Substitutions in a minibinder against a Hyphomicrobiales dehydratase

The target is a dehydratase from Hyphomicrobiales.

Target sequence: MGLTYEEFAPGAVHEMPGRVVTEADISAFAELTGDYNPLHVDAAYAAACGYGSIITHGPMIVGIAFGLASPLLNGTVIGLLDIAWSFKRAVWPGDTVSARVAVRDKRPSRQADRGVVELALEIFNQRREVVQTATAKVLVRRQHSQGLG

Starting binder sequence: SVVDDQAEALLALVERDEYSDAIIDYRLRRDDDDFELTVRIPPGSAAGRLLAVALMNIGSVPVPAADDDRTVTVRLTFHDDGTQTTRIRRSS

This is the structural model for those sequences.
Amino acid sequence: MGLTYEEFAPGAVHEMPGRVVTEADISAFAELTGDYNPLHVDAAYAAACGYGSIITHGPMIVGIAFGLASPLLNGTVIGLLDIAWSFKRAVWPGDTVSARVAVRDKRPSRQADRGVVELALEIFNQRREVVQTATAKVLVRRQHSQGLG
Amino acid sequence: SVVDDQAEALLALVERDEYSDAIIDYRLRRDDDDFELTVRIPPGSAAGRLLAVALMNIGSVPVPAADDDRTVTVRLTFHDDGTQTTRIRRSS
């Protein structure tokens, strides 16, 4: 079960264990989304562009990072209000990506059963280089959603 | 240049005839090596949602190992009235 609004502490940092990204992940994401840009499916093309080999889709890595953050979010996040992400470095098959989740701020919502939590994510490769960053505002269930005083 | 090509690809996409009724409006601002495209999508626009995915994919390709400290940022905002804003910005 993820954290409730009350359990998110501004200033807290959560380190999420990594996972290896594979060519199979890339193939599955291309098929799911229809994004067959040759950077992701054609090694000779990607090499000619200066990447050496195929690279992952940027949005796939954001999705994986939220998956890595699921211990904080599962069952208590009710919605996404805003997300921004930035792409800093390519990610190759065989890389391990991990995530650091910082709780920036939180505020009550108009509805008493929930609040807004602001998160900052840094996504790293196995060399500790930042490959992507993200910020998100998520709507989170409160521990005490009942108005029974 | 790579920046001009990316900005032109984004602009060409939002200007396609099939999206003329799919969005509220768009705005592209360019300044030297920076750009910002903003697209507003009305509630229930399936074509607008597909456009947003296509814009995100074009904007999500990082520049290869260069001395460039600029990044491309994608932001999606889901507003209370059901509209959606997609913003793609390249800046330092």

All structures and effects described here come from computation, and none has been measured in an experiment.

Problem. Ser60, in the binder's third helix, rests against the target's Pro59 and Phe87. What does S60D do?

Solution. The substitution is predicted to be deleterious, so the starting design remains the parent sequence. The variant cannot be placed reliably on the target. A charged side chain is probably costly beside two nonpolar rings.

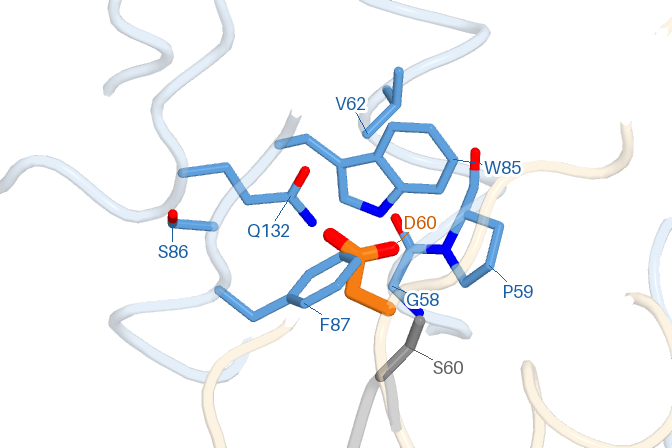
S60D laid onto the parent's pose near target Pro59, Trp85 and Phe87, with the old side chain gray, the new one orange and target residues blue. These views use one predicted model apiece and draw its polar contacts as dashes; the text follows the consensus of the predictions, so the two can differ.

Problem. Leu50, in the same binder helix, has no consistent contact with the target. Does L50R matter?

Solution. It is computed to be favorable and enters the parent sequence. Arg50 makes no lasting contact either, so the contacts do not explain the gain.

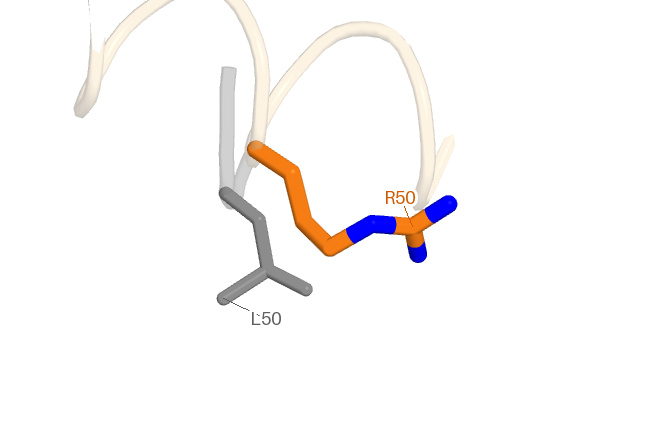
L50R, with no target residue near enough to be drawn.

Problem. Binder Asn57, in the third helix, grazes target Asp35. In the following loop, Pro62 forms a backbone hydrogen bond to target Tyr51 and lies against Phe87, Arg89 and Ala90. How do N57D and P62V fare together?

Solution. The modelled interaction gets stronger, and both are carried forward. Asp57 hydrogen bonds to the target's His40 and the backbone of Gly58, fitting against Asp35, His57 and Pro59. Val62 keeps the Tyr51 bond and touches target Lys88, while binder Val72 loses its backbone bond to Phe87. The new hydrogen bonds may outweigh repulsion from Asp35, though this variant does not separate the two substitutions.

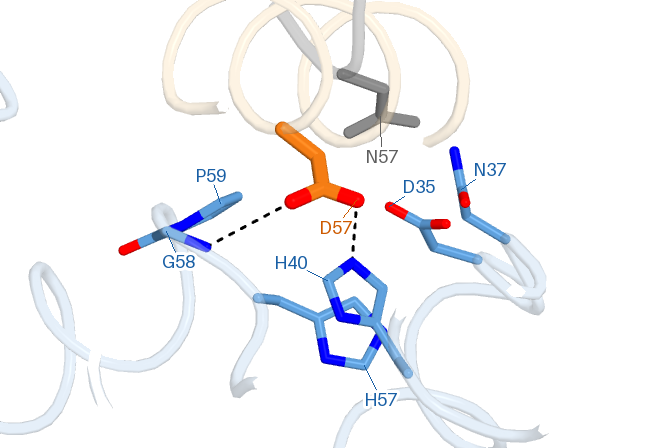
N57D among target Asp35, His40, His57, Gly58 and Pro59.

Problem. Binder Asp57 now bonds to target His40 and Gly58. Leu76, in the binder's third strand, lies against target Ile83 and pairs with its backbone. What follows from D57A with L76A?

Solution. This is a far poorer predicted binder, with no dependable placement on the target. Losing the aspartate's hydrogen bonds, the leucine's nonpolar contact or both could be responsible.

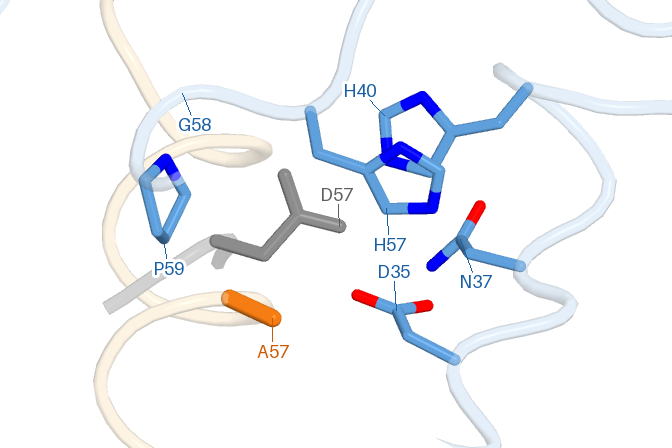
D57A beside target Asp35, His40 and Gly58.

Problem. The binder's loop residue Pro64 sits against target Tyr51. What is the effect of P64L?

Solution. It is predicted to destabilize the complex greatly and is dropped. Leu64 still meets Tyr51 and also reaches target Arg89 and Ala90, so its contacts alone do not explain the loss. Proline's rigid ring may hold the loop in a suitable shape.

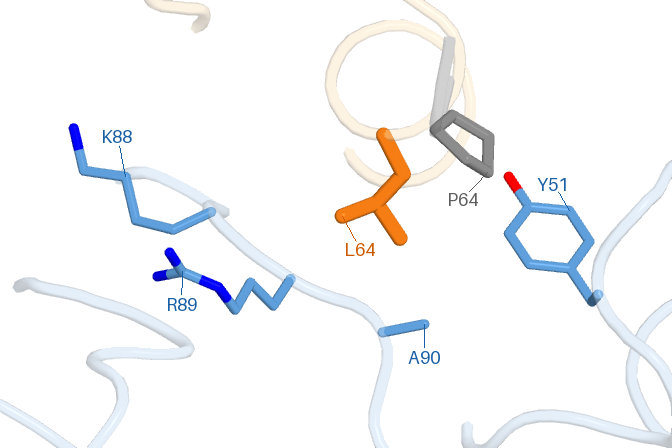
P64L near target Tyr51, Arg89 and Ala90, with the old binder laid onto the new pose.

Problem. D57E lengthens the binder side chain that bonds to target His40 and Gly58 while keeping its charge. How does the complex respond?

Solution. The substitution is predicted to be neutral, and the parent sequence keeps aspartate. Glu57 retains the His40 bond but not the one to Gly58, and binder Val72 regains its backbone bond to target Phe87. A carboxylate that reaches His40 seems to serve at either length.

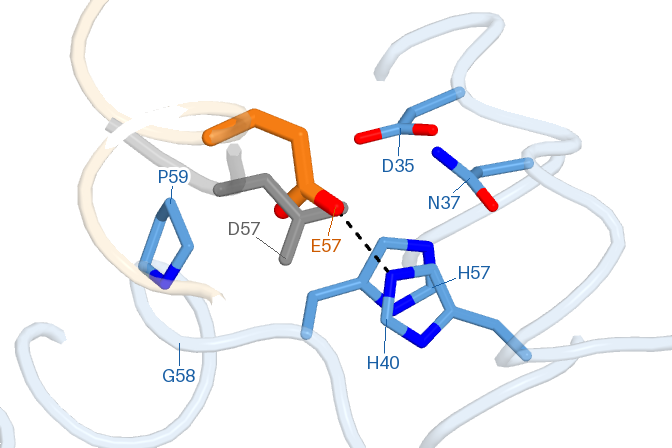
D57E near target Asp35, His40 and Gly58.

Problem. Binder Pro64 touches target Tyr51, and binder Leu76 touches target Ile83. What happens when P64R and L76K put positive charges at both sites?

Solution. The modelled interaction gets much weaker. Arg64 finds no stable partner, and Lys76 keeps only the backbone bond to Ile83. Charged chains are probably poor replacements for these nonpolar contacts, but the share of each is unknown.

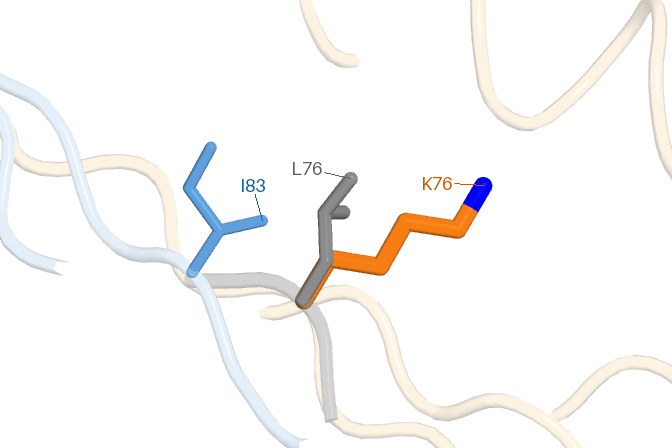
L76K next to target Ile83.

Problem. Ala65 lies in the binder's loop without any regular target contact. Does A65G change anything?

Solution. It is predicted to be beneficial and joins the parent sequence. Gly65 also stays clear of the target, so the contacts offer no explanation. Glycine might permit a more comfortable backbone turn after Pro64.

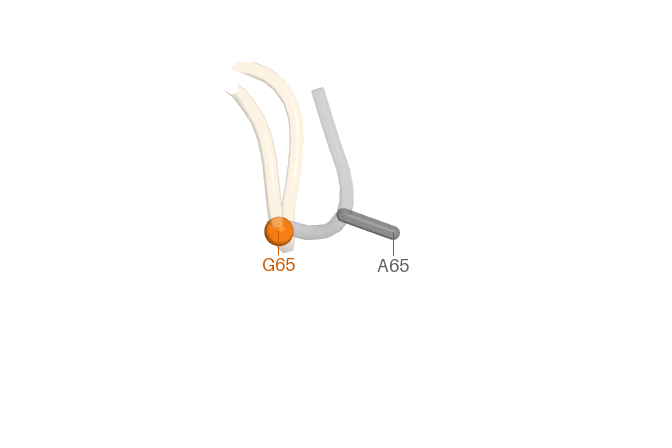
A65G, with no target residue within drawing range.

Problem. In this parent, binder Pro64 meets target Gly50 and Tyr51, while the binder's loop residue Asp67 has no consistent target partner. What do P64L and D67G do?

Solution. The pair is computed to be strongly unfavorable. Leu64 makes a backbone hydrogen bond to Tyr51 and touches target Arg89 and Ala90, and Gly67 gains no contact. Binder Val3 comes away from target Cys49 and Tyr51, which suggests a disturbed fit around the loop.

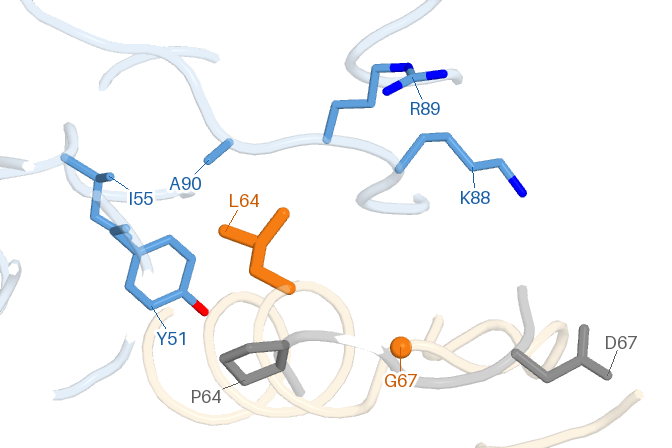
P64L and D67G with target Tyr51, Ile55, Arg89 and Ala90, the old binder laid onto the new pose.

Problem. Suppose binder Asp67 is left alone and only the proline against target Gly50 and Tyr51 changes. How does P64L behave with Gly65 as its neighbor?

Solution. The variant is a much poorer predicted binder, so P64L suffices for a large loss without D67G. Leu64 again reaches target Tyr51, Arg89 and Ala90, and binder Val3 again loses its contacts. The adjacent glycine evidently does not make leucine acceptable.

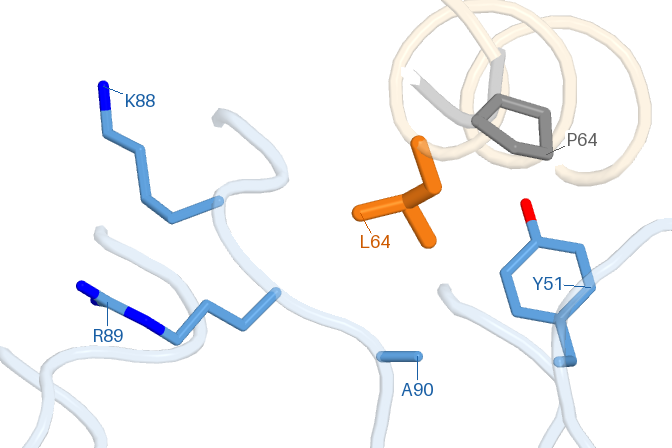
P64L beside target Tyr51, Lys88, Arg89 and Ala90, with the old binder laid onto the new pose.

Problem. Thr73, in the binder's third strand, touches target Ala84 and hydrogen bonds to Ser86. What results when T73V accompanies P64L, which replaces the proline against target Gly50 and Tyr51?

Solution. The combination is predicted to be highly deleterious, and no reliable bound arrangement emerges. Valine lacks threonine's hydroxyl, but P64L is so costly alone that the effect of T73V cannot be judged.

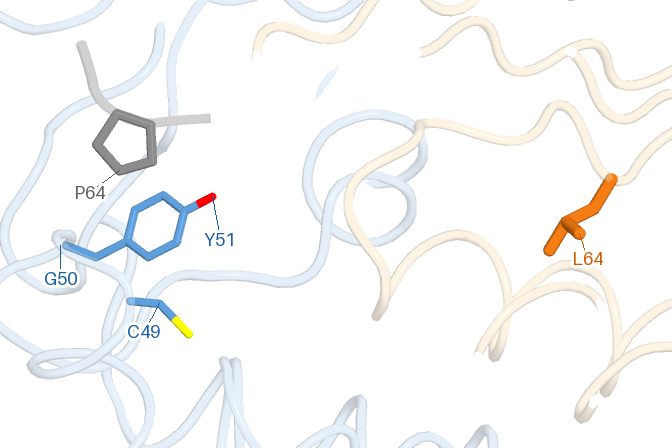
P64L laid onto the parent's pose, near target Cys49, Gly50 and Tyr51.

Problem. Met56, in the binder's third helix, contacts target Pro59 and Val62. How does the aromatic ring of M56F suit this patch?

Solution. The modelled interaction gets weaker, and methionine stays. Phe56 keeps both contacts and adds target Trp85 and Phe87, but binder Val53 loses touch with Pro59. The rigid ring may displace the helix where flexible methionine can adapt.

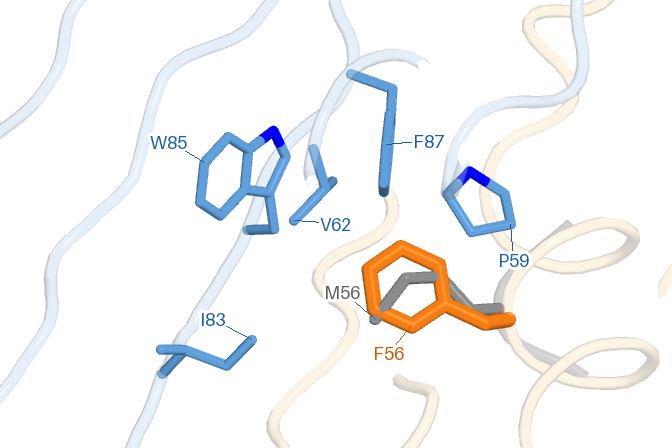
M56F among target Pro59, Val62, Trp85 and Phe87.

Problem. Binder Asp57 hydrogen bonds to target His40 and Gly58, and binder Thr73 to target Ser86. What comes of D57W with T73L?

Solution. Together they are predicted to destabilize the complex severely, leaving the binder's position uncertain. Neither new side chain can reproduce the old hydrogen bonds, and tryptophan may also crowd the site around His40. Either substitution could contribute.

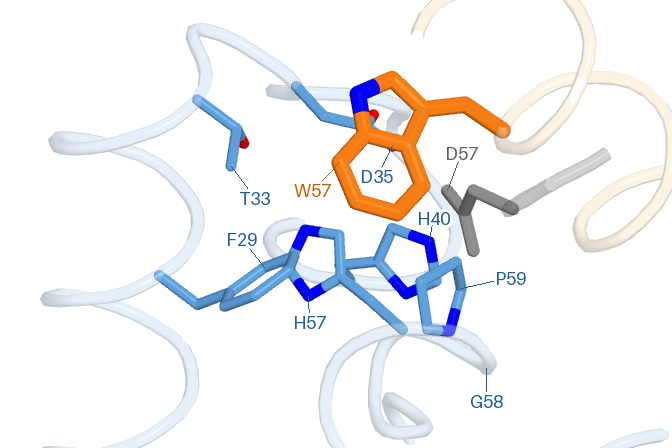
D57W with target Phe29, Thr33, Asp35, His40 and Pro59.

Problem. Besides bonding to target His40 and Gly58, binder Asp57 sits near the like charge of target Asp35. What does the small, uncharged side chain of D57S bring?

Solution. The substitution is computed to be very unfavorable. Ser57 hydrogen bonds to Asp35 but gives up His40 and Gly58. Binder Met56, Val74 and Leu76 gain contact with target Trp85, while binder Val3 and Val53 lose contacts. Engaging His40 appears to matter more than relieving the repulsion.

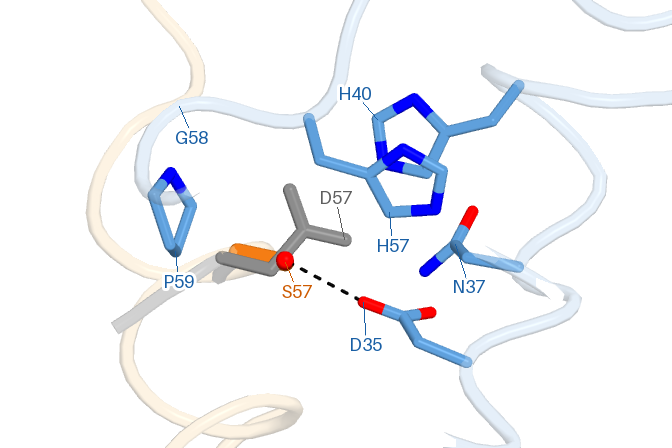
D57S near target Asp35, His40 and Gly58.

Problem. Now T73W, at the binder threonine facing target Ala84 and Ser86, is combined with D57S, at the aspartate facing target His40. What is the outcome?

Solution. This variant is a far poorer predicted binder than the parent sequence. Ser57 again bonds to target Asp35, and Trp73 only brushes target Trp85 and Ser86. The other contacts shift as they do with D57S alone, suggesting that the tryptophan offers little compensation.

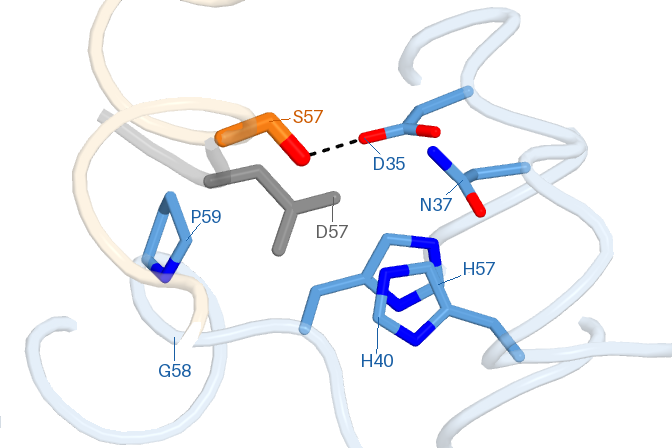
D57S in the double variant, beside target Asp35, His40 and Gly58.

Problem. Binder Val63, in the loop, has only a glancing contact with target Tyr51. How does V63S fare?

Solution. The modelled interaction is essentially unchanged, and valine is retained. Ser63 touches Tyr51 just as lightly, while binder Val2 replaces Val3 against target Cys49. The side chain at position 63 probably contributes little.

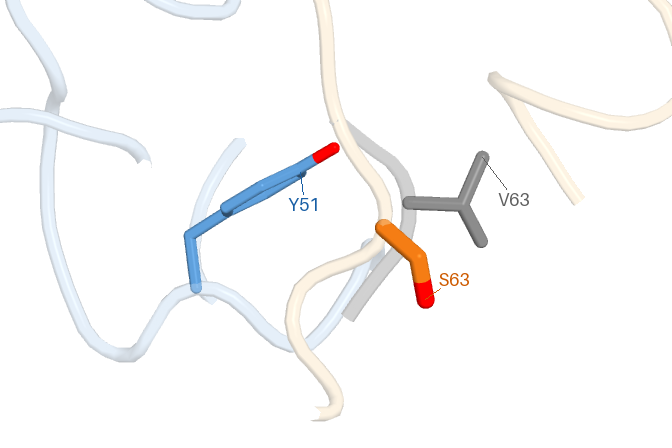
V63S next to target Tyr51.

Problem. Phe78, in the binder's third strand, lies against target Leu80 and Leu81 and pairs with the backbone of Leu81. What does F78W do?

Solution. It is predicted to be neutral and is not adopted. Trp78 preserves these interactions and extends to target Asp82 and Ile83. Phenylalanine seems already to supply what this site rewards.

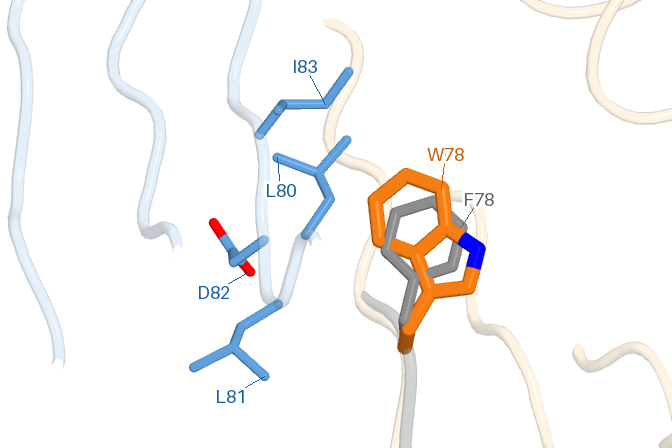
F78W along target Leu80, Leu81, Asp82 and Ile83.

Problem. Binder Pro64 rests on target Gly50 and Tyr51, and Thr71 of the binder's third strand just reaches target Lys88. What is the effect of P64W with T71Y?

Solution. The pair is predicted to be strongly deleterious. Tyr71 settles against Lys88, but Trp64 holds no lasting contact, and binder Thr73 and Phe78 each lose some packing. Removing the proline is the likelier cause, given the other variants at that position, although it is not isolated here.

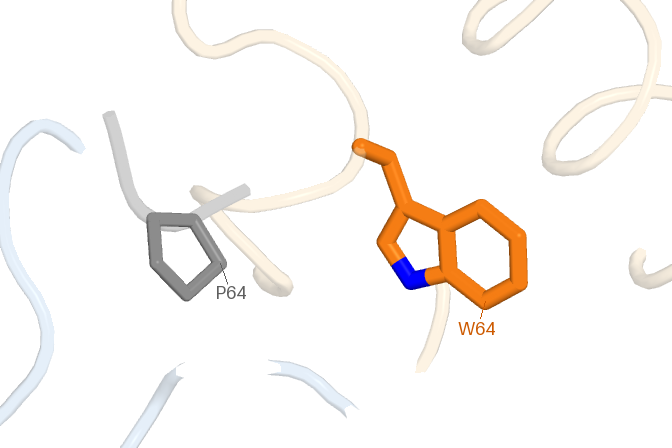
P64W, with the old binder laid onto the new pose and no target residue close enough to be drawn.

The best design overall carries L50R, N57D, P62V and A65G. It is a far better predicted binder than the starting design, and its interface is modelled with confidence.

Final binder sequence: SVVDDQAEALLALVERDEYSDAIIDYRLRRDDDDFELTVRIPPGSAAGRRLAVALMDIGSVVVPGADDDRTVTVRLTFHDDGTQTTRIRRSS

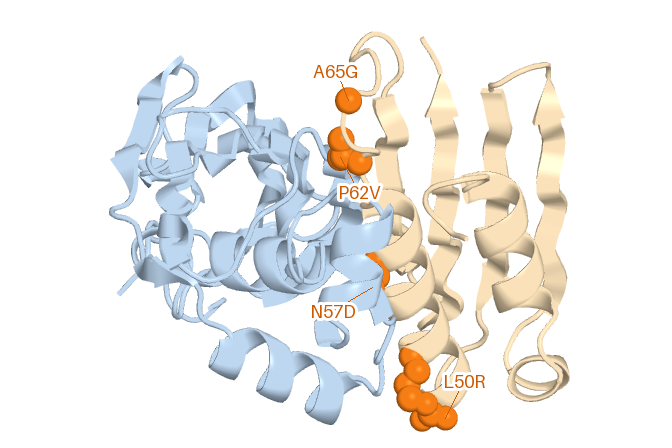
The whole final complex, with the target pale blue, the binder pale orange and the side chains that differ from the start as orange spheres.

The predictions favor a binder that lays a strand along the target's own, with the backbones of binder Val74, Leu76 and Phe78 bonded to target Trp85, Ile83 and Leu81. Polar side chains accompany this pairing: binder Thr73 bonds to target Ser86, and binder Arg75 and Thr77 engage target Asp82. Position 78 accepts either phenylalanine or tryptophan. Threonine at 73 and leucine at 76 are the cautious choices, though their replacements appear only alongside other substitutions.

In the binder's helix, the predictions favor an acidic residue at 57 that reaches target His40, even with Asp35 nearby. They prefer methionine to phenylalanine at 56, against target Pro59 and Val62, and serine to aspartate at 60, beside target Phe87. In the binder's loop they favor proline at 64 against target Tyr51, followed by glycine, with the backbone of position 62 bonded to the same tyrosine. Arginine is preferred to leucine at binder position 50 for reasons the contacts do not reveal.

The main things to avoid are replacing binder Pro64 and removing the carboxylate at 57. Added bulk is no dependable route either, since larger side chains at 56, 64 and 78 can touch more of the target without improving predicted binding.